# Reading a nanobody interface with a WYL domain-containing protein

The target is a WYL domain-containing protein from Actinomycetes, possibly a single domain of it: MRDIASTGWRVHARVTVLAPAETVIARINPAVGVVEAIDADSCALLTGADALETIAIYLSMLMMDFRVDSPPELVDHIRTLARRYTEALPPDEV

The starting binder is a nanobody of 126 residues: QVQLVESGGGSVQAGGSLRLSCAASGNIDNIFVYGWFRQAPGKEREGVAALVTVFGSTYYADSVKGRFTVSLDNAKNTVYLQMNSLKPEDTALYYCAALDANKFGYVLDVGIYSYWGQGTQVTVSA

Predicted structure:
Amino acid sequence: MRDIASTGWRVHARVTVLAPAETVIARINPAVGVVEAIDADSCALLTGADALETIAIYLSMLMMDFRVDSPPELVDHIRTLARRYTEALPPDEV
Amino acid sequence: QVQLVESGGGSVQAGGSLRLSCAASGNIDNIFVYGWFRQAPGKEREGVAALVTVFGSTYYADSVKGRFTVSLDNAKNTVYLQMNSLKPEDTALYYCAALDANKFGYVLDVGIYSYWGQGTQVTVSA
Repeated sequence: MRDIASTGWRVHARVTVLAPAETVIARINPAVGVVEAIDADSCALLTGADALETIAIYLSMLMMDFRVDSPPELVDHIRTLARRYTEALPPDEV
Repeated sequence: QVQLVESGGGSVQAGGSLRLSCAASGNIDNIFVYGWFRQAPGKEREGVAALVTVFGSTYYADSVKGRFTVSLDNAKNTVYLQMNSLKPEDTALYYCAALDANKFGYVLDVGIYSYWGQGTQVTVSA
């Protein structure tokens, strides 16, 4: 199987977090990643993992608004999680 | 383990250029970031430039923006620092560093890098 062997991580993500960089660094501890401030209220989070679900776990721990910049597969994964969470809610009673 | 070997340091007059090289060997598949750091006599080691391997994203200290360029040759596993318009204030011991795992923080934070080279001296005369 060919992968991104030069880095050894199967999945990499860039995410714009709508919070100060220092807040992100204090809130999550991914296995690998770096943060760089974009401005006082936003930052770039670059991270890697062996699975999309691991990255989604990091993002869920933020408790902050974010936008996935890459990869498209992570966007699709989050869309699936959102549908799954919505369907997990109890239905309205009649 | 990862080994990092710097080369290309030397003496140059102000306004000159140098290119530093850092050859990476060993278990390099998991390296997430390569960084260049420097330490002038009597000062703390500081971040200069970094390259996030998969994204090709580059980051620079404000003092070197527009003058220095970091790049990576994946075929040779070699990181370069092209230093242009050198100033006497750039005089320092320059270190190559690498981040592979289990660290998280600001991209130019010396404290998140796990592997270090021995350093190469750059001296810029007025």

The site centres on the target's strand from Gly33 to Glu36, with neighbouring strands carrying His12 to Arg14 and Leu45 to Gly48, a helix including Ala21 to Ile25, and nearby loops. The nanobody meets it with its binding loops, CDR1, CDR2 and CDR3. Numbering is sequential along each chain and follows no antibody scheme.

Every complex here is a model, and every outcome is a prediction drawn from it, not a measurement. Each mutant is compared with the working design, the best so far.

## Tyrosine in place of Phe104

The binder's Phe104, in CDR3, nestles among target Ile25, Ile28, Pro30, Gly33, Val34, Val35 and Leu45. What does adding a hydroxyl do?

Predicted affinity falls sharply. Tyrosine keeps most of these neighbours, trading Val34 for Asn29, but its polar tip probably suits this greasy pocket poorly.

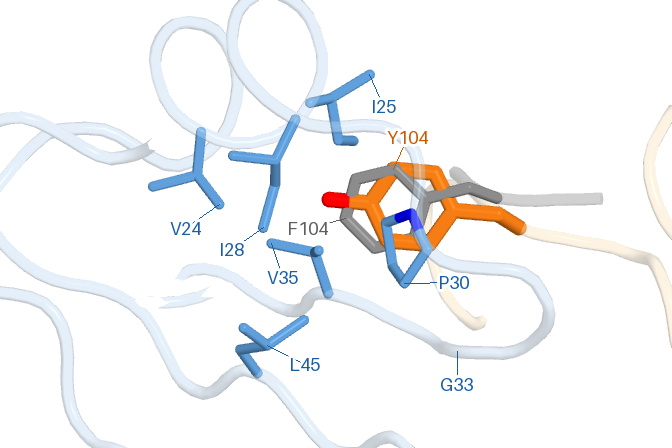
Tyrosine (orange) in place of Phe104 (gray), with target residues in blue, including Ile25, Ile28, Val35 and Leu45. Here and below, any dashes link polar atoms that lie close in one sampled model; the text counts only contacts that most of the models share.

## Serine in place of Phe32

In CDR1, the binder's Phe32 lies against target His12, Val32, Gly33, Leu46 and Thr47. How does a small polar residue compare?

The mutation is predicted to be strongly deleterious. No reliable binding pose emerges, perhaps because serine cannot fill the space between these strands.

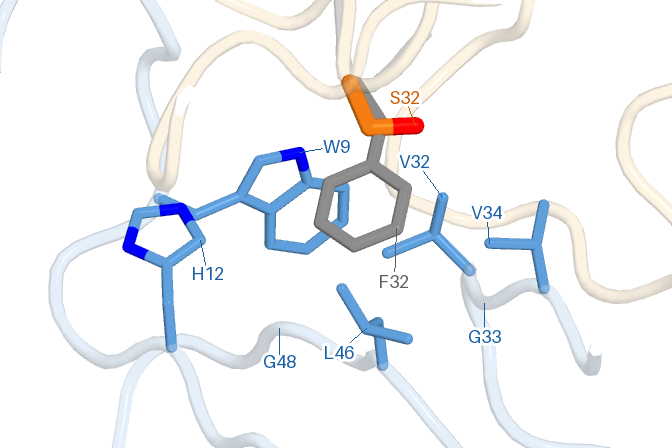
Serine in place of Phe32, overlaid on the earlier pose near target His12, Val32 and Leu46.

## Valine in place of Ile28

The binder's own Ile28, in CDR1, makes no consistent contact with the target. Does removing a methyl group matter?

Predicted affinity rises, and this mutant becomes the working design. Valine has no steady contact either, though binder Asn30 now touches target Thr7. The loop may settle differently, but the contacts do not establish a cause.

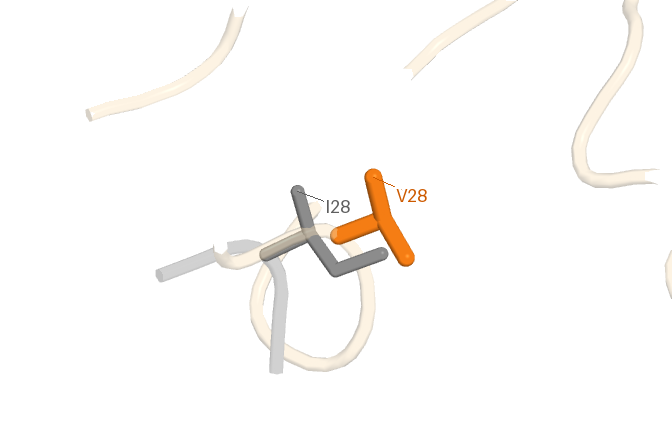
Valine in place of the binder's Ile28, with no target residue near enough to show.

## Valine in place of Tyr106

The binder's Tyr106, in CDR3, rests on target Ala21 and Ile25 and, in the starting model, hydrogen-bonds to the Glu22 backbone. What happens with a shorter side chain?

The mutant ranks lower, so tyrosine stays. Valine only grazes target Ile25, Val35 and Glu36, and seems too short to cover the helix. Elsewhere, binder Phe104 picks up target Val34, while binder Asn30 leaves target Thr7.

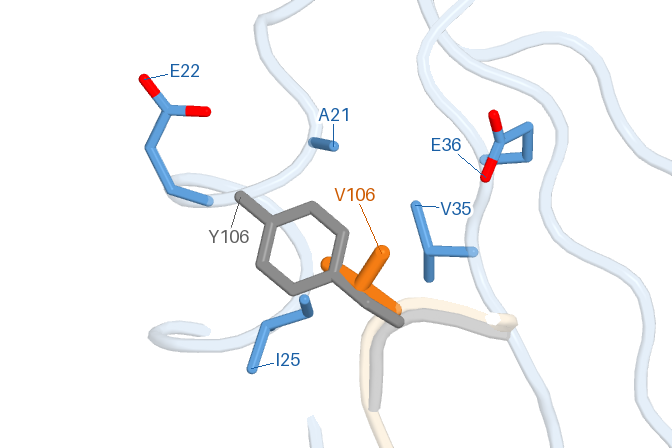
Valine in place of Tyr106, beside target Ala21, Glu22 and Ile25.

## Asparagine in place of Phe55

From CDR2, the binder's Phe55 covers target His12, Ala13, Arg14 and Leu46. How does an amide fare here?

The predicted effect is strongly negative, and the model cannot place the binder with confidence. A broad ring probably shields Leu46 and lies along the histidine and arginine in a way asparagine cannot.

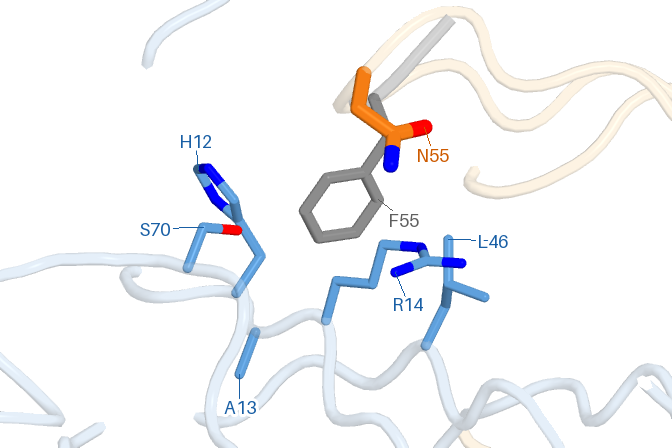
Asparagine in place of Phe55, overlaid on the earlier pose near target His12, Arg14 and Leu46.

## Tyrosine in place of Phe104, alongside Val28

With Val28 in the binder, Phe104 touches target Ile25, Ile28, Pro30, Gly33, Val35 and Leu45. What does tyrosine do in this setting?

Again the mutant ranks far lower. Tyrosine hydrogen-bonds to the target's Val24 backbone and reaches Asn29 but loses Leu45, while binder Gly105 gains a backbone bond to target Gly33. The new bonds apparently do not repay burying a hydroxyl.

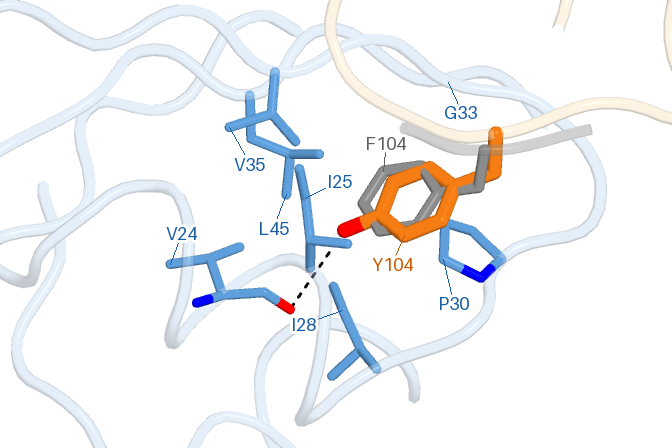
Tyrosine in place of Phe104, among target Val24, Ile25, Ile28 and Leu45.

## Isoleucine in place of Asn102

The binder's Asn102, in CDR3, forms a backbone-to-backbone hydrogen bond with target Ala31. Does the side chain matter?

Predicted affinity drops steeply, with no dependable pose. The backbone contact alone does not explain this, though a branched side chain might distort the loop presenting it.

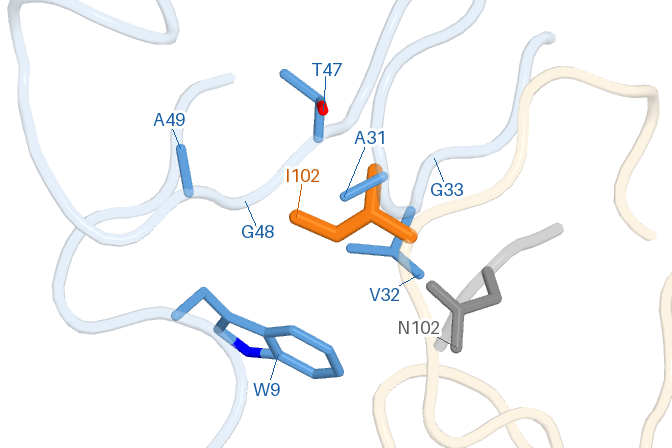
Isoleucine in place of Asn102, overlaid on the earlier pose near target Trp9, Ala31 and Val32.

## Phenylalanine in place of Leu99

The binder's Leu99, in CDR3, leans on target Val32. What comes of a larger hydrophobic group?

It is predicted to be highly deleterious, leaving the pose uncertain. The space may be shaped for leucine, with a rigid ring fitting badly.

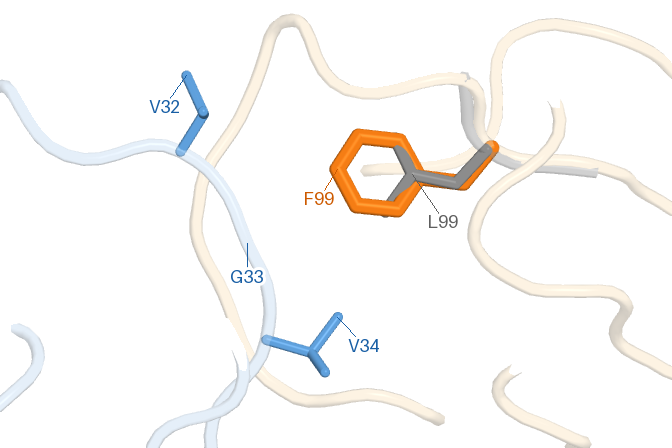
Phenylalanine in place of Leu99, beside target Val32, Gly33 and Val34.

## Asparagine in place of Val54

In CDR2, the binder's Val54 sits against target His12. How does a polar neighbour suit the histidine?

This mutant ranks much lower and yields no convincing complex. Nonpolar contact probably serves better here than a possible hydrogen bond.

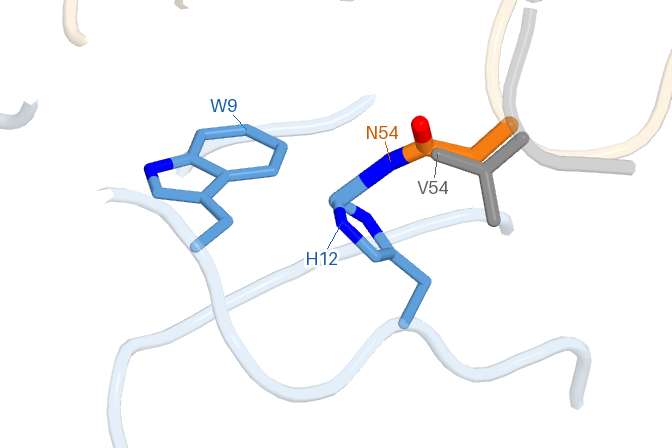
Asparagine in place of Val54, near target Trp9 and His12.

## Threonine in place of Lys103

The binder's Lys103, in CDR3, pairs its backbone with that of target Gly33. What follows from a shorter, uncharged side chain?

The predicted effect is large and negative, and the pose is unresolved. No side-chain contact accounts for it, but threonine branches close to the backbone and may favor another loop shape.

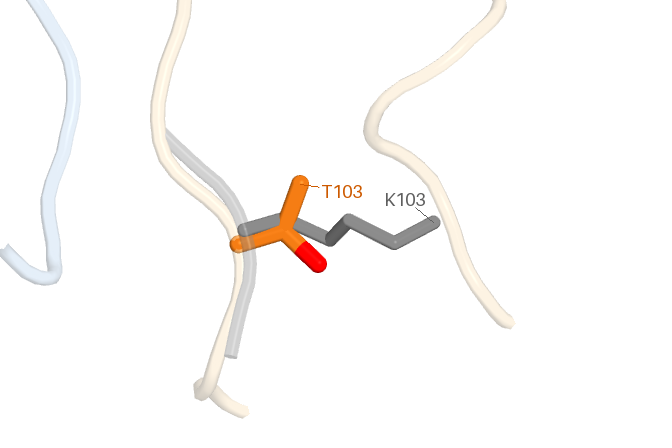
Threonine in place of Lys103, with no target residue close enough to draw.

## Arginine in place of Phe104

The binder's Phe104 ring is surrounded by target Ile25, Ile28, Pro30, Gly33, Val35 and Leu45. How does a long, charged side chain do?

Predicted affinity falls heavily, and no trustworthy pose is found. Burying a charge without an acidic partner is likely to be costly.

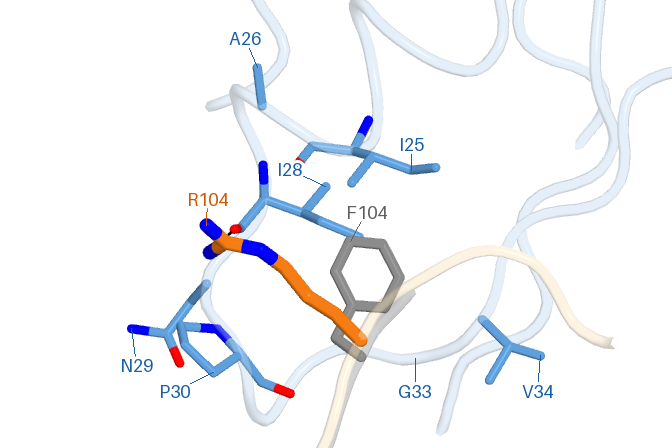
Arginine in place of Phe104, near target Ile25, Ile28 and Pro30.

## Tryptophan in place of Phe104

What if the binder's Phe104, in that same pocket between target Ile25 and Leu45, gives way to a bigger aromatic ring?

The mutant ranks far lower, without a well-defined pose. Taken with tyrosine and arginine, this suggests a pocket with little tolerance for extra size or polarity.

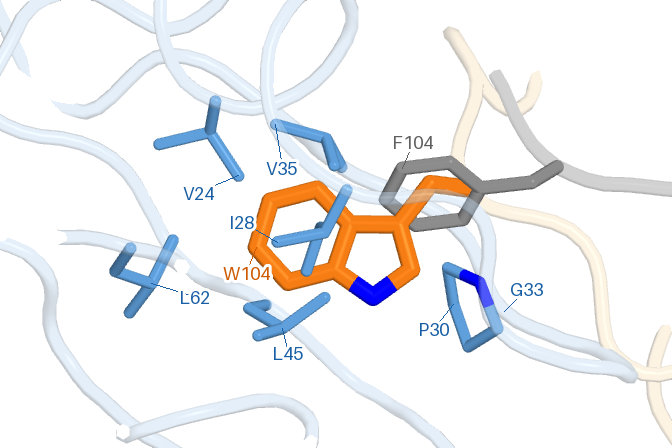
Tryptophan in place of Phe104, overlaid on the earlier pose among target Val24, Ile28, Val35 and Leu45.

## Lysine in place of Val107

The binder's Val107, in CDR3, touches target Val34 and Glu36 and pairs with the Val35 backbone. What does a positive charge do beside the glutamate?

The mutation is predicted to be severely deleterious, and the binder has no assured placement. A salt bridge is conceivable, but lysine may be too long to sit so close to the strand.

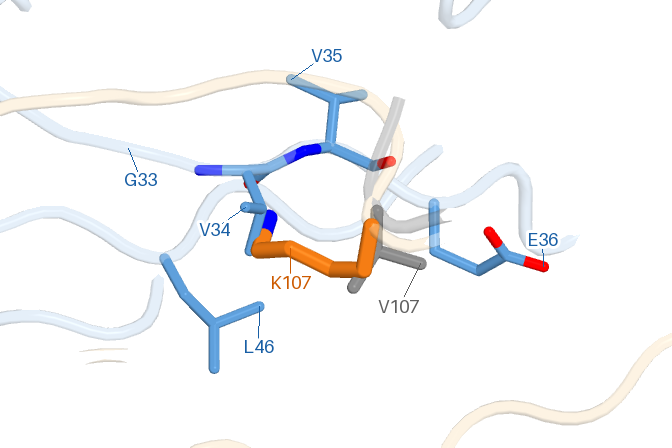
Lysine in place of Val107, overlaid on the earlier pose beside target Val34, Val35 and Glu36.

## Threonine in place of Leu99

The binder's Leu99 contacts target Val32. How does a smaller, more polar residue compare?

Predicted affinity declines sharply, with no clear pose. Since phenylalanine also fares poorly, leucine's particular shape seems to matter.

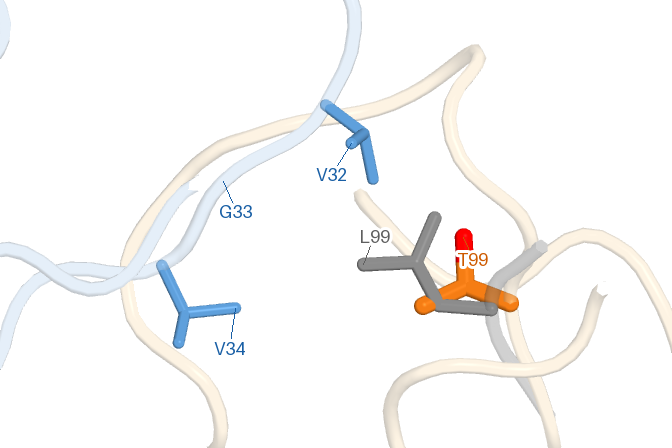
Threonine in place of Leu99, overlaid on the earlier pose beside target Val32, Gly33 and Val34.

## Serine in place of Gly105

The binder's Gly105, in CDR3, hydrogen-bonds backbone to backbone with target Val35. What does a small side chain change?

The predicted effect is strongly negative, and the model settles on no firm pose. Glycine may allow a close approach or backbone bend that other residues resist.

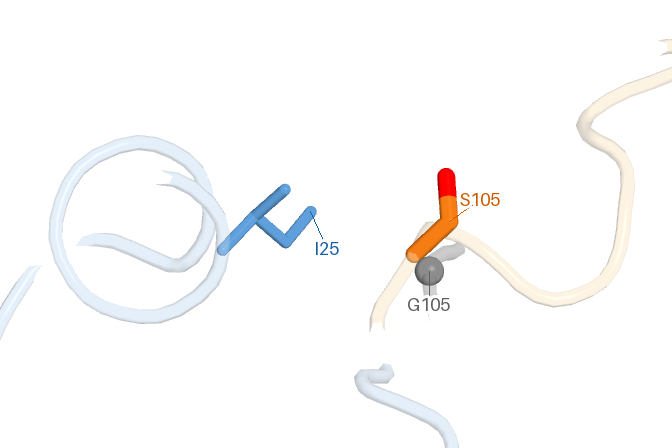
Serine in place of Gly105, near target Ile25.

## Alanine in place of Val33

In CDR1, the binder's Val33 meets target Val34. What happens when it is trimmed?

The mutant ranks much lower and lacks a credible pose. Alanine may leave a gap at the interface or weaken support for the binder's own loops.

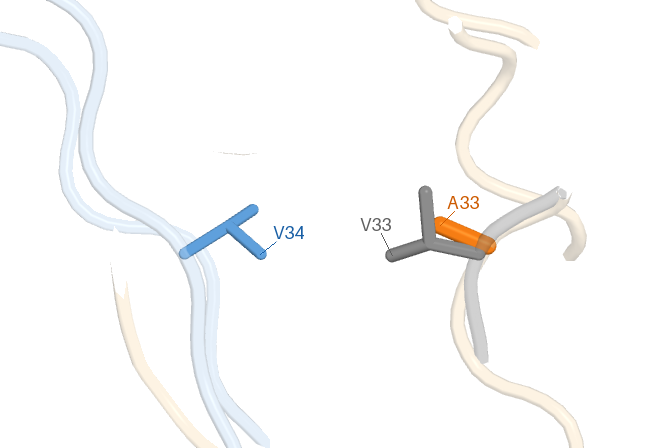
Alanine in place of the binder's Val33, overlaid on the earlier pose beside target Val34.

## Serine in place of Val107

The binder's Val107 lies on target Val34 and Glu36, its backbone bonded to Val35. What does a small hydroxyl-bearing residue do here?

It is predicted to be beneficial, and Ser107 joins Val28 in the working design. Serine keeps the Val34 contact and hydrogen-bonds to Glu36 through both side chain and backbone, though the Val35 bond goes. Binder Gly105 gains a backbone bond to target Gly33, while binder Asn30 and Val33 lose target Thr7 and Val34, respectively. A short donor probably meets the glutamate without the bulk of lysine.

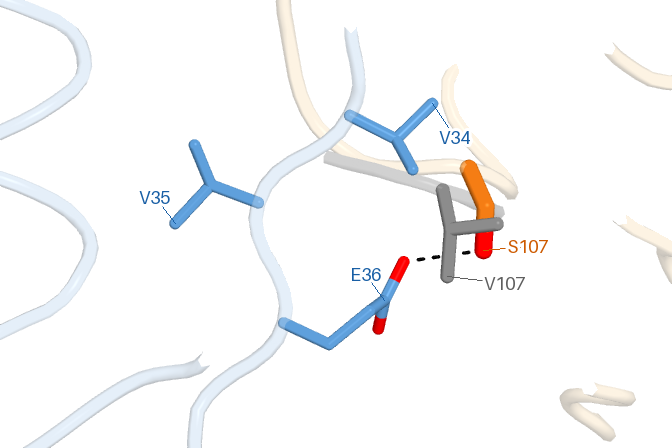
Serine in place of Val107, beside target Val34, Val35 and Glu36.

## Aspartate in place of Tyr59

The binder's Tyr59, in CDR2, lies against target Glu36. How does a short acidic residue fare?

Predicted affinity plunges, and no reliable complex emerges. Aspartate removes the ring and probably repels the glutamate, and either could be responsible.

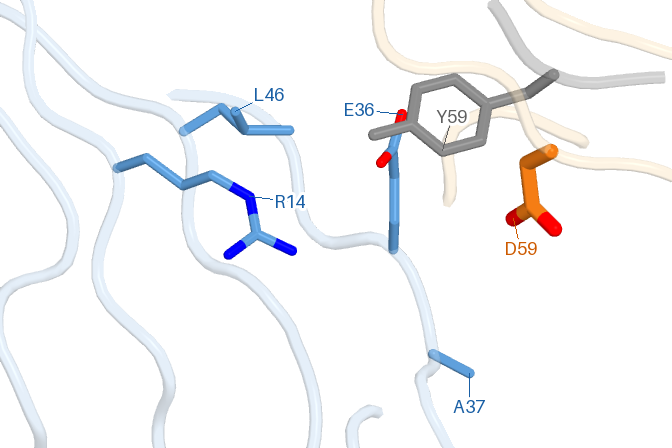
Aspartate in place of Tyr59, near target Arg14, Glu36 and Leu46.

## Methionine in place of Gly105

The backbone of binder Gly105 now bonds to both target Gly33 and Val35. What does a flexible hydrophobic side chain do?

The mutant ranks far lower, with its pose in doubt. Serine has a similar outcome, so the likely trouble is having a side chain here at all.

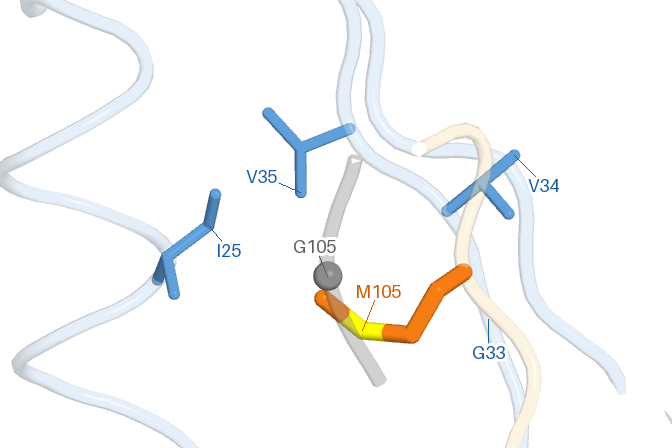
Methionine in place of Gly105, overlaid on the earlier pose near target Ile25, Gly33 and Val35.

## The resulting design

The best design overall carries valine in place of Ile28 and serine in place of Val107: QVQLVESGGGSVQAGGSLRLSCAASGNVDNIFVYGWFRQAPGKEREGVAALVTVFGSTYYADSVKGRFTVSLDNAKNTVYLQMNSLKPEDTALYYCAALDANKFGYSLDVGIYSYWGQGTQVTVSA

It ranks higher than the start, and its interface is predicted with moderate confidence. The model also shows hydrogen bonds from binder Asn27 and Asn30 to the backbones of target Ile4 and Gly8, respectively, and from the binder's Asp100 backbone to target Trp9.

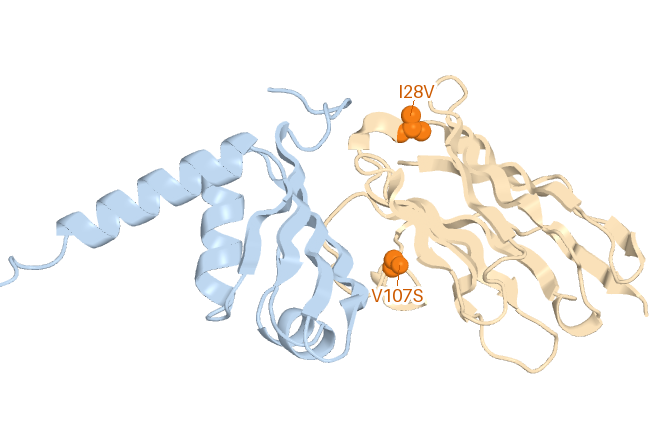
The whole final complex, with the target pale blue, the binder pale orange and the changed side chains as orange spheres.

## What this target wants

The predictions favor a CDR3 that pairs its backbone with the target from Ala31 to Val35, keeping binder Asn102, Lys103 and a glycine at 105. At binder position 104 they favor phenylalanine, filling the nonpolar pocket of target Ile25, Ile28, Val35 and Leu45. Beside it, the ring of binder Tyr106 covers the helix.

Across the strands, they favor the binder's aromatic Phe32 and Phe55 around target His12 and Leu46, with nonpolar Val33, Val54 and Leu99 retained. Target Glu36 appears best served by a short hydrogen-bond donor at binder position 107, with binder Tyr59 alongside. Valine is preferred to isoleucine at binder position 28, for reasons that remain unclear.

The predictions argue against extra bulk or polarity at binder position 104, a side chain at 105, branched replacements at 102 or 103, shrinking the aromatic contacts, and placing either aspartate at 59 or lysine at 107 next to the target's glutamate.